User: The target is the IS66 family insertion sequence element accessory protein TnpB, from Treponema.

Target sequence: MKVNLEEARIYVRPGATDLRKGVSGLCSIIGNEMNLDALCGSAFLFCNKTHKLLKVIFWDKTGFWLAQKRLEKATWPWPMNEEAAREIKSEQLDMLLTGIDFWHAHQELHFKSAY

Starting nanobody, numbered sequentially along the chain: EVQLVESGGGVVQPGGSLRLSCAASGFTFSSYDLYWYRQAAGIERELIASINTYGNIWYVKSVKGRFTISRDNSENTMYLQMNSLRAEDTGLYYCATLDRRDYSPYSKLHWGQGTLVTVSS

Computed backbone of the complex, before any changes:
Amino acid sequence: MKVNLEEARIYVRPGATDLRKGVSGLCSIIGNEMNLDALCGSAFLFCNKTHKLLKVIFWDKTGFWLAQKRLEKATWPWPMNEEAAREIKSEQLDMLLTGIDFWHAHQELHFKSAY
Amino acid sequence: EVQLVESGGGVVQPGGSLRLSCAASGFTFSSYDLYWYRQAAGIERELIASINTYGNIWYVKSVKGRFTISRDNSENTMYLQMNSLRAEDTGLYYCATLDRRDYSPYSKLHWGQGTLVTVSS
């Protein structure tokens, strides 16, 4: 089975999220705190307080997929600001999943990238 | 003080190769993520390749398969091997670095001065 996120809109929730929540808890965060629609076919990414656990939730017309990955010795490069949600491109998702910090790397250039 | 000095730029014909070097000093090199950026005239500086402290590597789509980033922690040097060069690869190439251990919101990239690569037919 293959989930293709290249055509989906991708959102991250900056800051730490309590990932002990299941699908319904994460959907509540998407609706109430991110002000987004969990059923729109977008992928939503969350990271815990230690930055070791990443979760992805995605609706595929019939159900939710929930995937997670825990890093053993490293941490995810995760944005720590007060935005409720941030949309990223598939290329930025690839950087994130590779462990490349593009959040700090773009800090001096963010005024030009107005994304 | 963090210092980064690029070298290896020059003029090359399309299809040719260059190897860029970024010599670093003034910090614990092995603890820093490393980046190559390029800037063509009239265009924003773009990230083209990165290698983190764990050795994980990312390339922008336009250079993937043609460019190879590497780091040598014993020599405090990062490299960019550029093969199959095209006219659109012309630009000023910068190395940059970020302390991976510091998640402070005040962390900033440190930049080199750049080395010019010209691909001309």
């Amino acid at each position: 089975m293959k989930v293709n996120l290249e055509e989906a809109r991708i959102y991250v929730r900056p800051g730490a999220t309590d990932l002990r929540k299941g699908v319904s808890g994460l959907c509540s965060i998407i609706g109430n705190e991110m002000n987004l629609d969990a059923l729109c076919g977008s992928a939503f990414l969350f990271c815990n307080k230690t930055h070791k656990l990443l979760k992805v939730i995605f609706w595929d017309k019939t159900g939710f997929w929930l995937a997670q990955k825990r890093l053993e010795k490293a941490t995810w490069p995760w944005p720590m600001n007060e935005e409720a949600a941030r949309e990223i491109k598939s290329e930025q998702l690839d950087m994130l999943l590779t462990g490349i910090d593009f959040w700090h790397a773009h800090q001096e250039l963010h005024f030009k990238s107005a994304y | 003080e963090v210092q980064l000095v690029e070298s290896g730029g020059g003029v090359v014909q399309p299809g040719g190769s260059l190897r860029l070097s970024c010599a670093a000093s003034g910090f614990t090199f092995s603890s820093y993520d490393l980046y190559w950026y390029r800037q063509a005239a009239g265009i924003e500086r773009e990230l083209i390749a990165s290698i983190n402290t764990y050795g994980n590597i990312w390339y922008v789509k336009s250079v993937k398969g043609r460019f190879t980033i590497s780091r040598d922690n014993s020599e405090n040097t990062m490299y960019l091997q550029m093969n199959s060069l095209r006219a659109e690869d012309t630009g000023l190439y910068y190395c940059a670095t970020l302390d991976r251990r510091d998640y402070s919101p005040y962390s900033k990239l440190h930049w080199g001065q750049g080395t010019l690569v010209t691909v001309s037919s």

All structures and binding outcomes here are computed rather than measured.

In the first trial, which way do F29I and Y35F together shift affinity?

Advisor: Upward; predicted affinity rises, and this variant becomes the incumbent. In the binder's CDR1, Y35 hydrogen-bonds to the backbone of target D101, whereas F35, lacking the hydroxyl, only grazes target I100 and D101. Binder R100 trades its bond to the target's T75 backbone for a salt bridge with D101, and binder Y103 gains contact with target H104. Position 29 makes no lasting contact either way, but neither mutation can be credited alone.

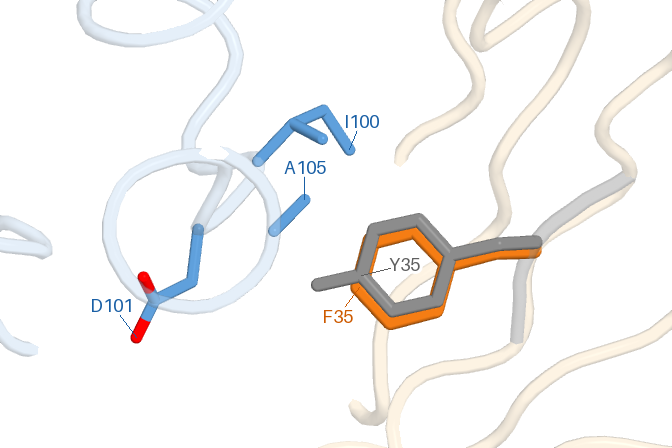
Y35F beside target I100, D101 and A105, with the old side chain gray, the new one orange and target residues blue. Here and below, any dashes link polar atoms that lie close in one sampled model; the description keeps to bonds found in a majority of the models.

User: Would you keep or drop a variant with S50V and W58F?

Advisor: Drop it; predicted binding suffers. In CDR2, V50 rests against target I100 as serine does. F58 retains tryptophan's packing against target E91, D94, M95 and I100, but has no ring NH to hydrogen-bond with D94. Binder L109 also loses target A105. The smaller ring may fit this surface less well, although V50 could share the blame.

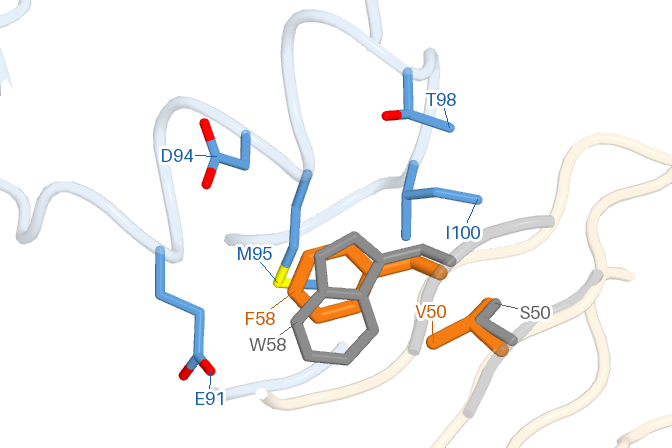
W58F and S50V with target E91, D94, M95, T98 and I100.

User: Is the N52L, R100K, Y103M variant an improvement over the incumbent?

Advisor: No, it is predicted to be a large step backward. In the incumbent, binder N52 bonds to the backbone of target G99, binder R100 pairs with target D101, and binder Y103 contacts target H104 and the W78 backbone. The variant cannot be placed reliably, so its contacts are unknown. Leucine and methionine lack the original hydrogen-bond donors, which may contribute.

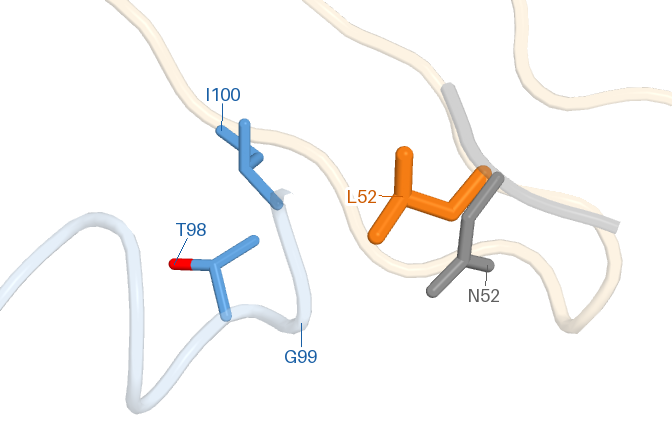
N52L with target T98, G99 and I100.

User: Predict the direction in which W58M shifts affinity.

Advisor: Sharply downward, by the prediction. Binder W58 lies across target E91, D94, M95 and I100, and with methionine no dependable binding arrangement emerges. This single mutation suggests that a slim, flexible chain cannot replace a broad ring against the target's helix.

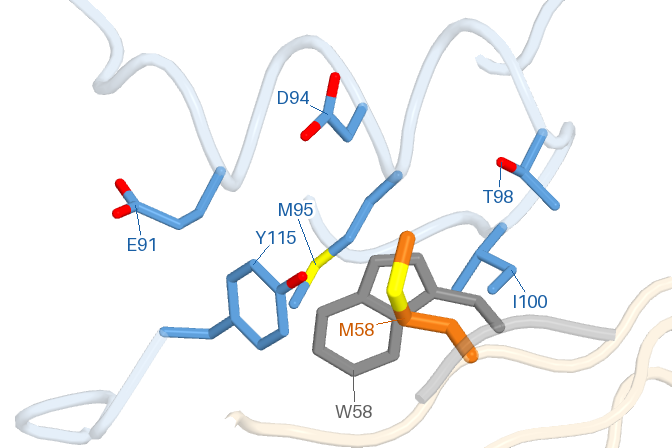
W58M with target E91, D94, M95, T98, I100 and Y115.

User: Would you keep L98I or drop it?

Advisor: Drop it; modelled binding weakens. L98, in CDR3, sits against target D101 and H104, while I98 keeps only H104. Binder R100 also exchanges its salt bridge with target D101 for a bond to the T75 backbone. The two side chains are equal in size, so branching nearer the backbone probably fits less well.

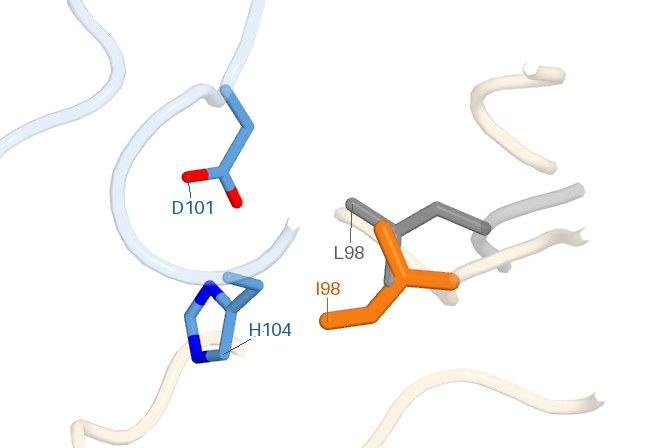
L98I with target D101 and H104.

User: Does S107Q improve on the incumbent?

Advisor: Yes, it is a predicted improvement and is carried forward. Binder S107, in CDR3, brushes target H104 and Q107, and the new glutamine only brushes H104. Elsewhere, binder L47 meets target M95, and binder R100 gives up its salt bridge to bond with target T75 through both backbone and side chain. Binder W58 loses target D94. The benefit may be indirect, and neither the salt bridge nor the D94 bond appears essential.

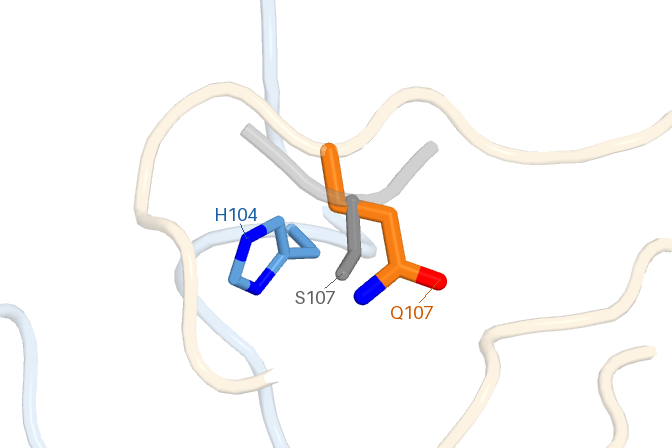
S107Q with target H104.

User: Which way does affinity move with S50F and W58H?

Advisor: Downward; a large drop is expected. Binder S50 and W58 both lie against target I100, with W58 also covering E91 and M95. The variant's placement is uncertain. Phenylalanine may crowd the space that serine occupies, while histidine offers less nonpolar surface than tryptophan, but the trial cannot separate these effects.

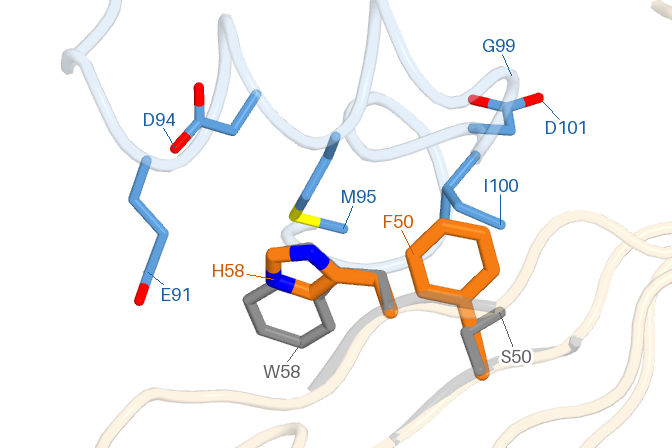
W58H and S50F laid onto the earlier design's pose, with target E91, D94, M95 and G99 to D101.

User: Is F35V one to keep or drop?

Advisor: Drop it; computed binding suffers badly. In the incumbent, binder F35 now leans on target A105, and the valine variant yields no trustworthy complex. Tyrosine and phenylalanine both support a defined interface, so this position probably needs the reach and bulk of a ring.

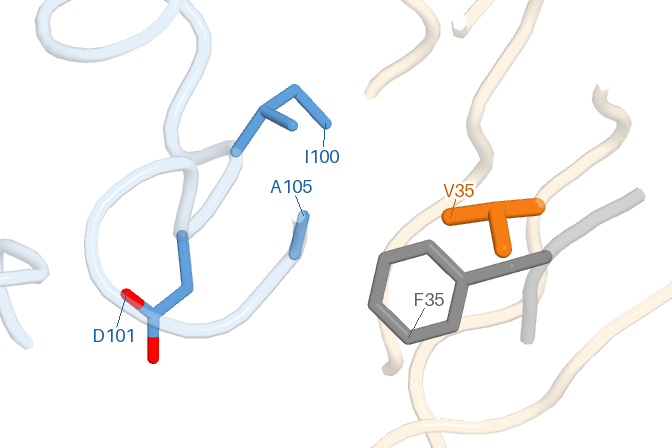
F35V with target I100, D101 and A105.

User: Are N56I and L98N together an improvement?

Advisor: No, they are a major predicted setback. Binder N56 contacts target T98, and binder L98 contacts target D101 and H104. The mutations make the first site nonpolar and the second polar, and either might spoil the fit. The resulting structure is too uncertain to show new contacts.

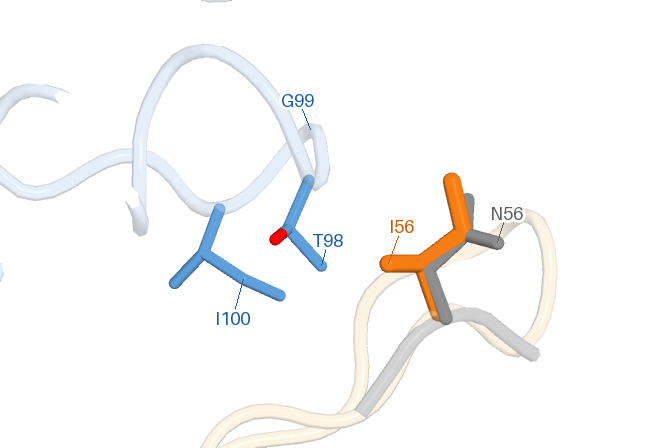
N56I laid onto the earlier design's pose, with target T98, G99 and I100.

User: In which direction do Y54G, W58Y and L98A shift affinity?

Advisor: Downward; predicted affinity falls steeply. All three shrink side chains that pack against the target: binder Y54 on A74, W58 on E91, M95 and I100, and L98 on D101 and H104. Lost packing is a plausible cause, though there is no reliable complex to confirm it.

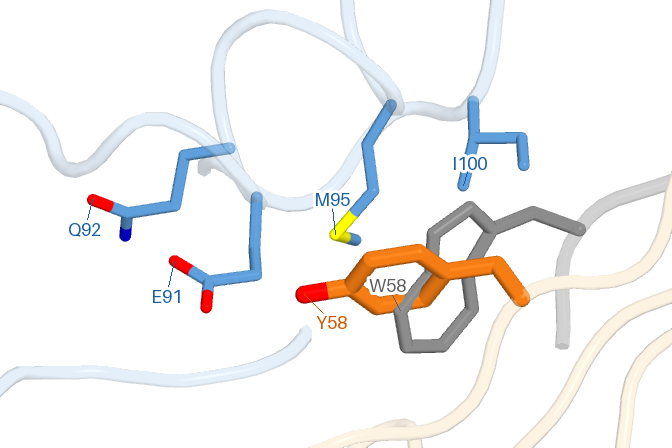
W58Y with target E91, Q92, M95 and I100.

User: Would you keep the P105R variant?

Advisor: No, drop it; binding is expected to weaken. P105, in CDR3, nestles against target M80 and N81. Arginine keeps M80 and bonds to its backbone, but loses N81. Binder W58 regains its bond to target D94, while binder R100 loses one to target T75. Proline's rigid ring may shape the loop in a way that extra hydrogen bonds do not repay.

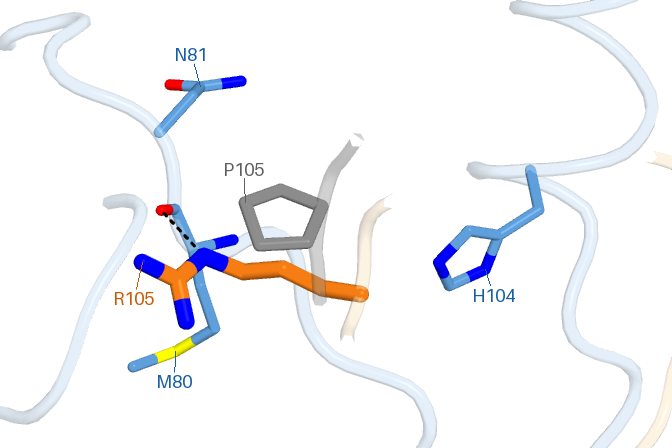
P105R with target M80, N81 and H104.

User: Is K108P an improvement over the incumbent?

Advisor: No, the prediction is a step backward. Binder K108 has no persistent target contact, and proline only skims target Q107. Binder R100, however, leaves target T75 and P77 and returns to its salt bridge with D101. Proline restricts the backbone, so it may disturb CDR3 beyond its own position.

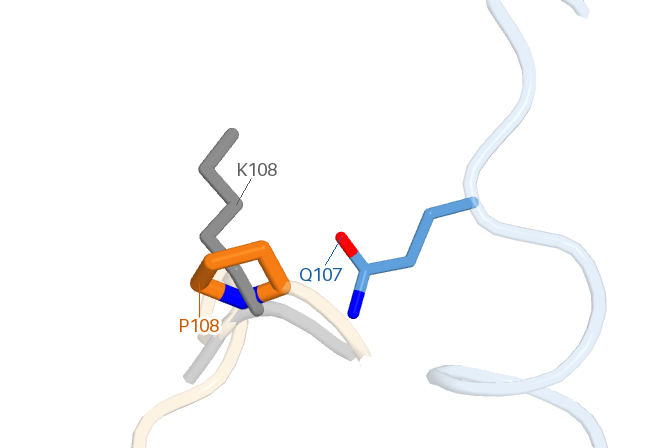
K108P with target Q107.

User: Predict how S50L, Y54L and Q107H shift affinity.

Advisor: Far downward, as modelled. The original binder residues touch target I100, A74 and, lightly, H104, respectively, and the variant finds no convincing placement. Extra bulk at 50 or loss of the ring at 54 could be responsible, and an effect of histidine cannot be excluded.

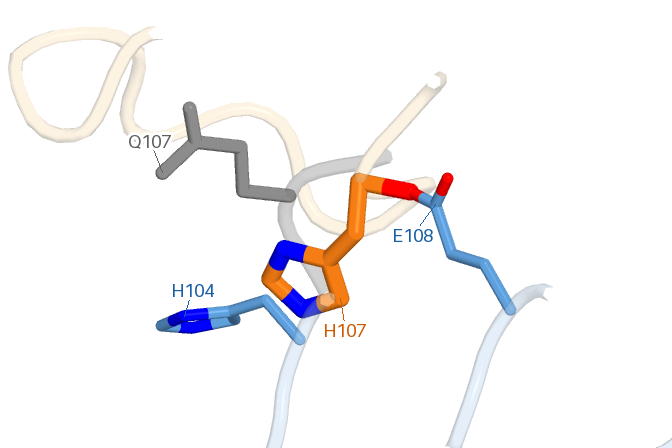
Q107H with target H104 and E108.

User: Would you keep or drop Y54R, L98F and Q107S as a set?

Advisor: Drop them; predicted binding suffers. Binder position 54 moves from target A74 to K73, packing there and bonding to its backbone. Binder F98 holds target H104 but loses D101, and Q107S undoes an earlier gain. Binder D33 also ends up near target D101, where the two negative charges may repel. Any of these could contribute.

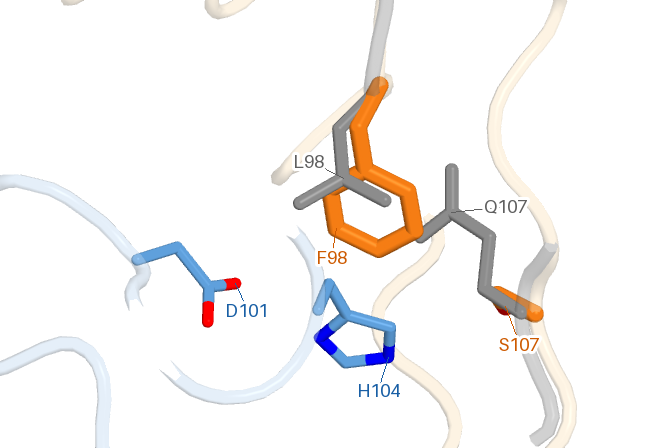
L98F and Q107S with target D101 and H104.

User: Does L98V improve on the incumbent?

Advisor: No, it is computed to be much worse. Like isoleucine and phenylalanine, valine keeps target H104 but loses D101. Binder D33 approaches the like-charged target D101, and binder R100 loses target P77 and one bond to T75. Leucine's length and shape seem suited to touching both D101 and H104.

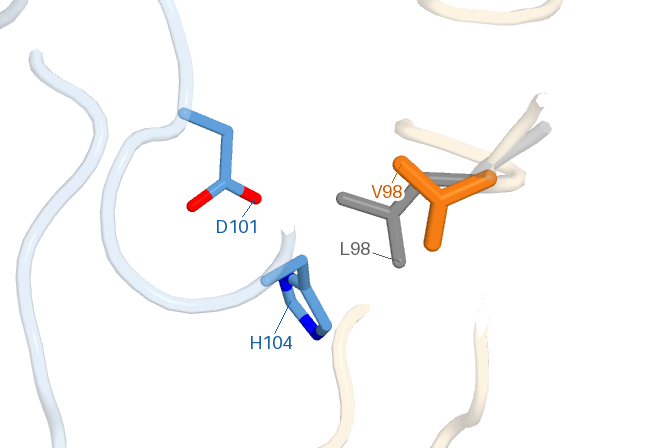
L98V with target D101 and H104.

User: Which way do P105I and Q107V move affinity?

Advisor: Downward, with a large predicted loss. Binder I105 gives up proline's contacts with target M80 and N81, although binder V107 settles against target H104. Binder Y37 also loses its bond to the backbone of target A105, and binder R100 loses one to target T75. Alongside P105R, this suggests that the proline matters, though V107 is not tested separately.

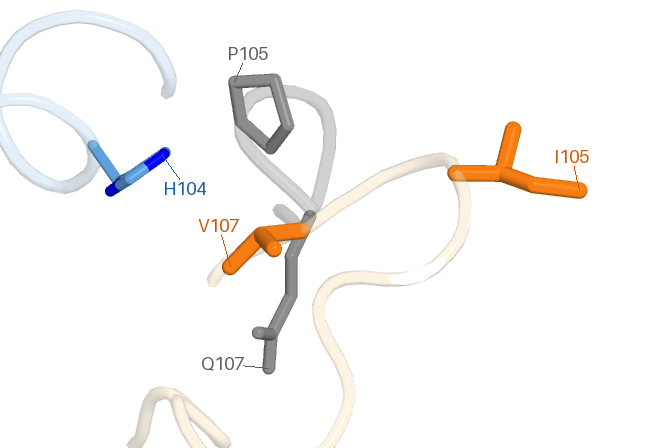
P105I and Q107V with target H104, the old binder laid onto the new pose.

User: Would you keep or drop a variant with S31T, T53V and Y103F?

Advisor: Keep it; predicted binding improves, making it the incumbent. Binder positions 31 and 53 have no stable target contact before or after. In CDR3, Y103 only grazes target T75, whereas F103 packs against target H51. Binder R100 gains a bond to the target's G99 backbone while losing P77 and the T75 side chain. Removing the hydroxyl may let the ring sit better, but the gain belongs to the three mutations together.

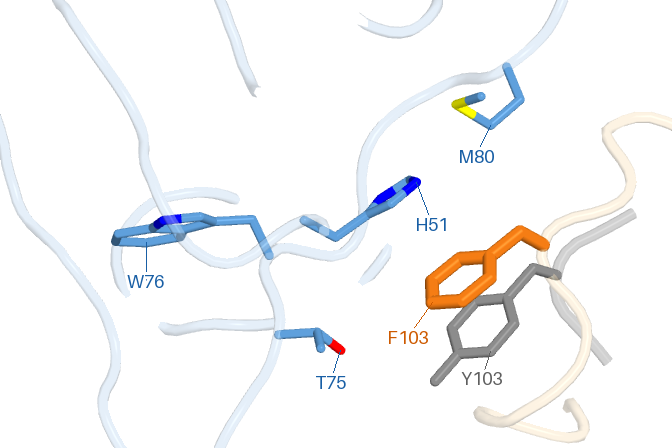
Y103F with target H51, T75, W76 and M80.

User: Is K108P an improvement on this new incumbent?

Advisor: No, it is again a predicted step backward. Neither lysine nor proline holds a target contact here, and binder L47 loses its packing against target H106. The contacts explain little, but two setbacks suggest that the loop tolerates proline poorly at 108.

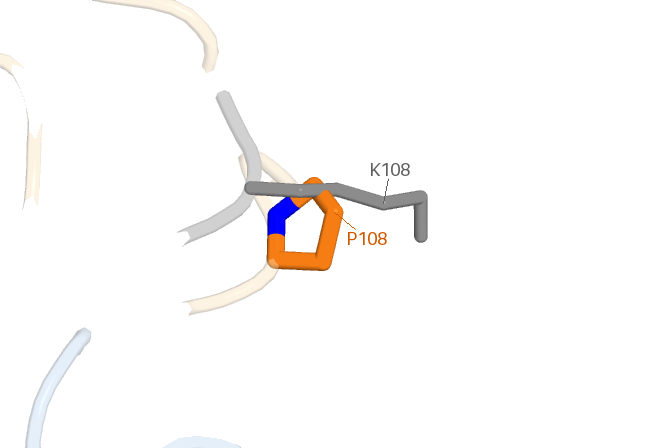
K108P, with no target residue close enough to be drawn.

User: Which design is best overall, and what does this target want from a binder?

Advisor: The best carries F29I, S31T, Y35F, T53V, Y103F and S107Q. It is predicted to bind far better than the starting nanobody, with a confidently modelled interface.

Its sequence: EVQLVESGGGVVQPGGSLRLSCAASGFTISTYDLFWYRQAAGIERELIASINVYGNIWYVKSVKGRFTISRDNSENTMYLQMNSLRAEDTGLYYCATLDRRDFSPYQKLHWGQGTLVTVSS

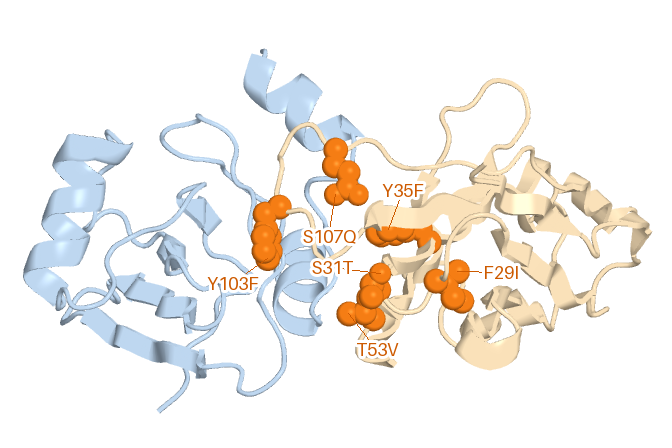
The whole final complex, with the target pale blue, the binder pale orange and side chains that differ from the start as orange spheres.

The predictions favor a binder that combines close-fitting side chains with hydrogen bonds to the target's loop backbone. Single mutations give the clearest support for tryptophan at binder 58, over target E91, M95 and I100; leucine at 98, against target D101 and H104; an aromatic ring at 35, on target A105; and proline at 105, against target M80, N81 and W103. Glutamine is favored over serine at 107 despite little direct contact.

Binder Y37 bonds to the backbone of target A105, binder N52 to that of G99, and binder R100 to those of T75 and G99, so these donors look worth retaining. A small residue at 50 beside target I100, tyrosine at 54 on target A74 and phenylalanine at 103 on target H51 are also favored, though only on evidence from combined mutations.

The predictions argue against shrinking the rings at binder 35 and 58, reshaping L98, replacing P105 or adding proline at 108. More tentatively, they also disfavor bringing binder D33 close to target D101.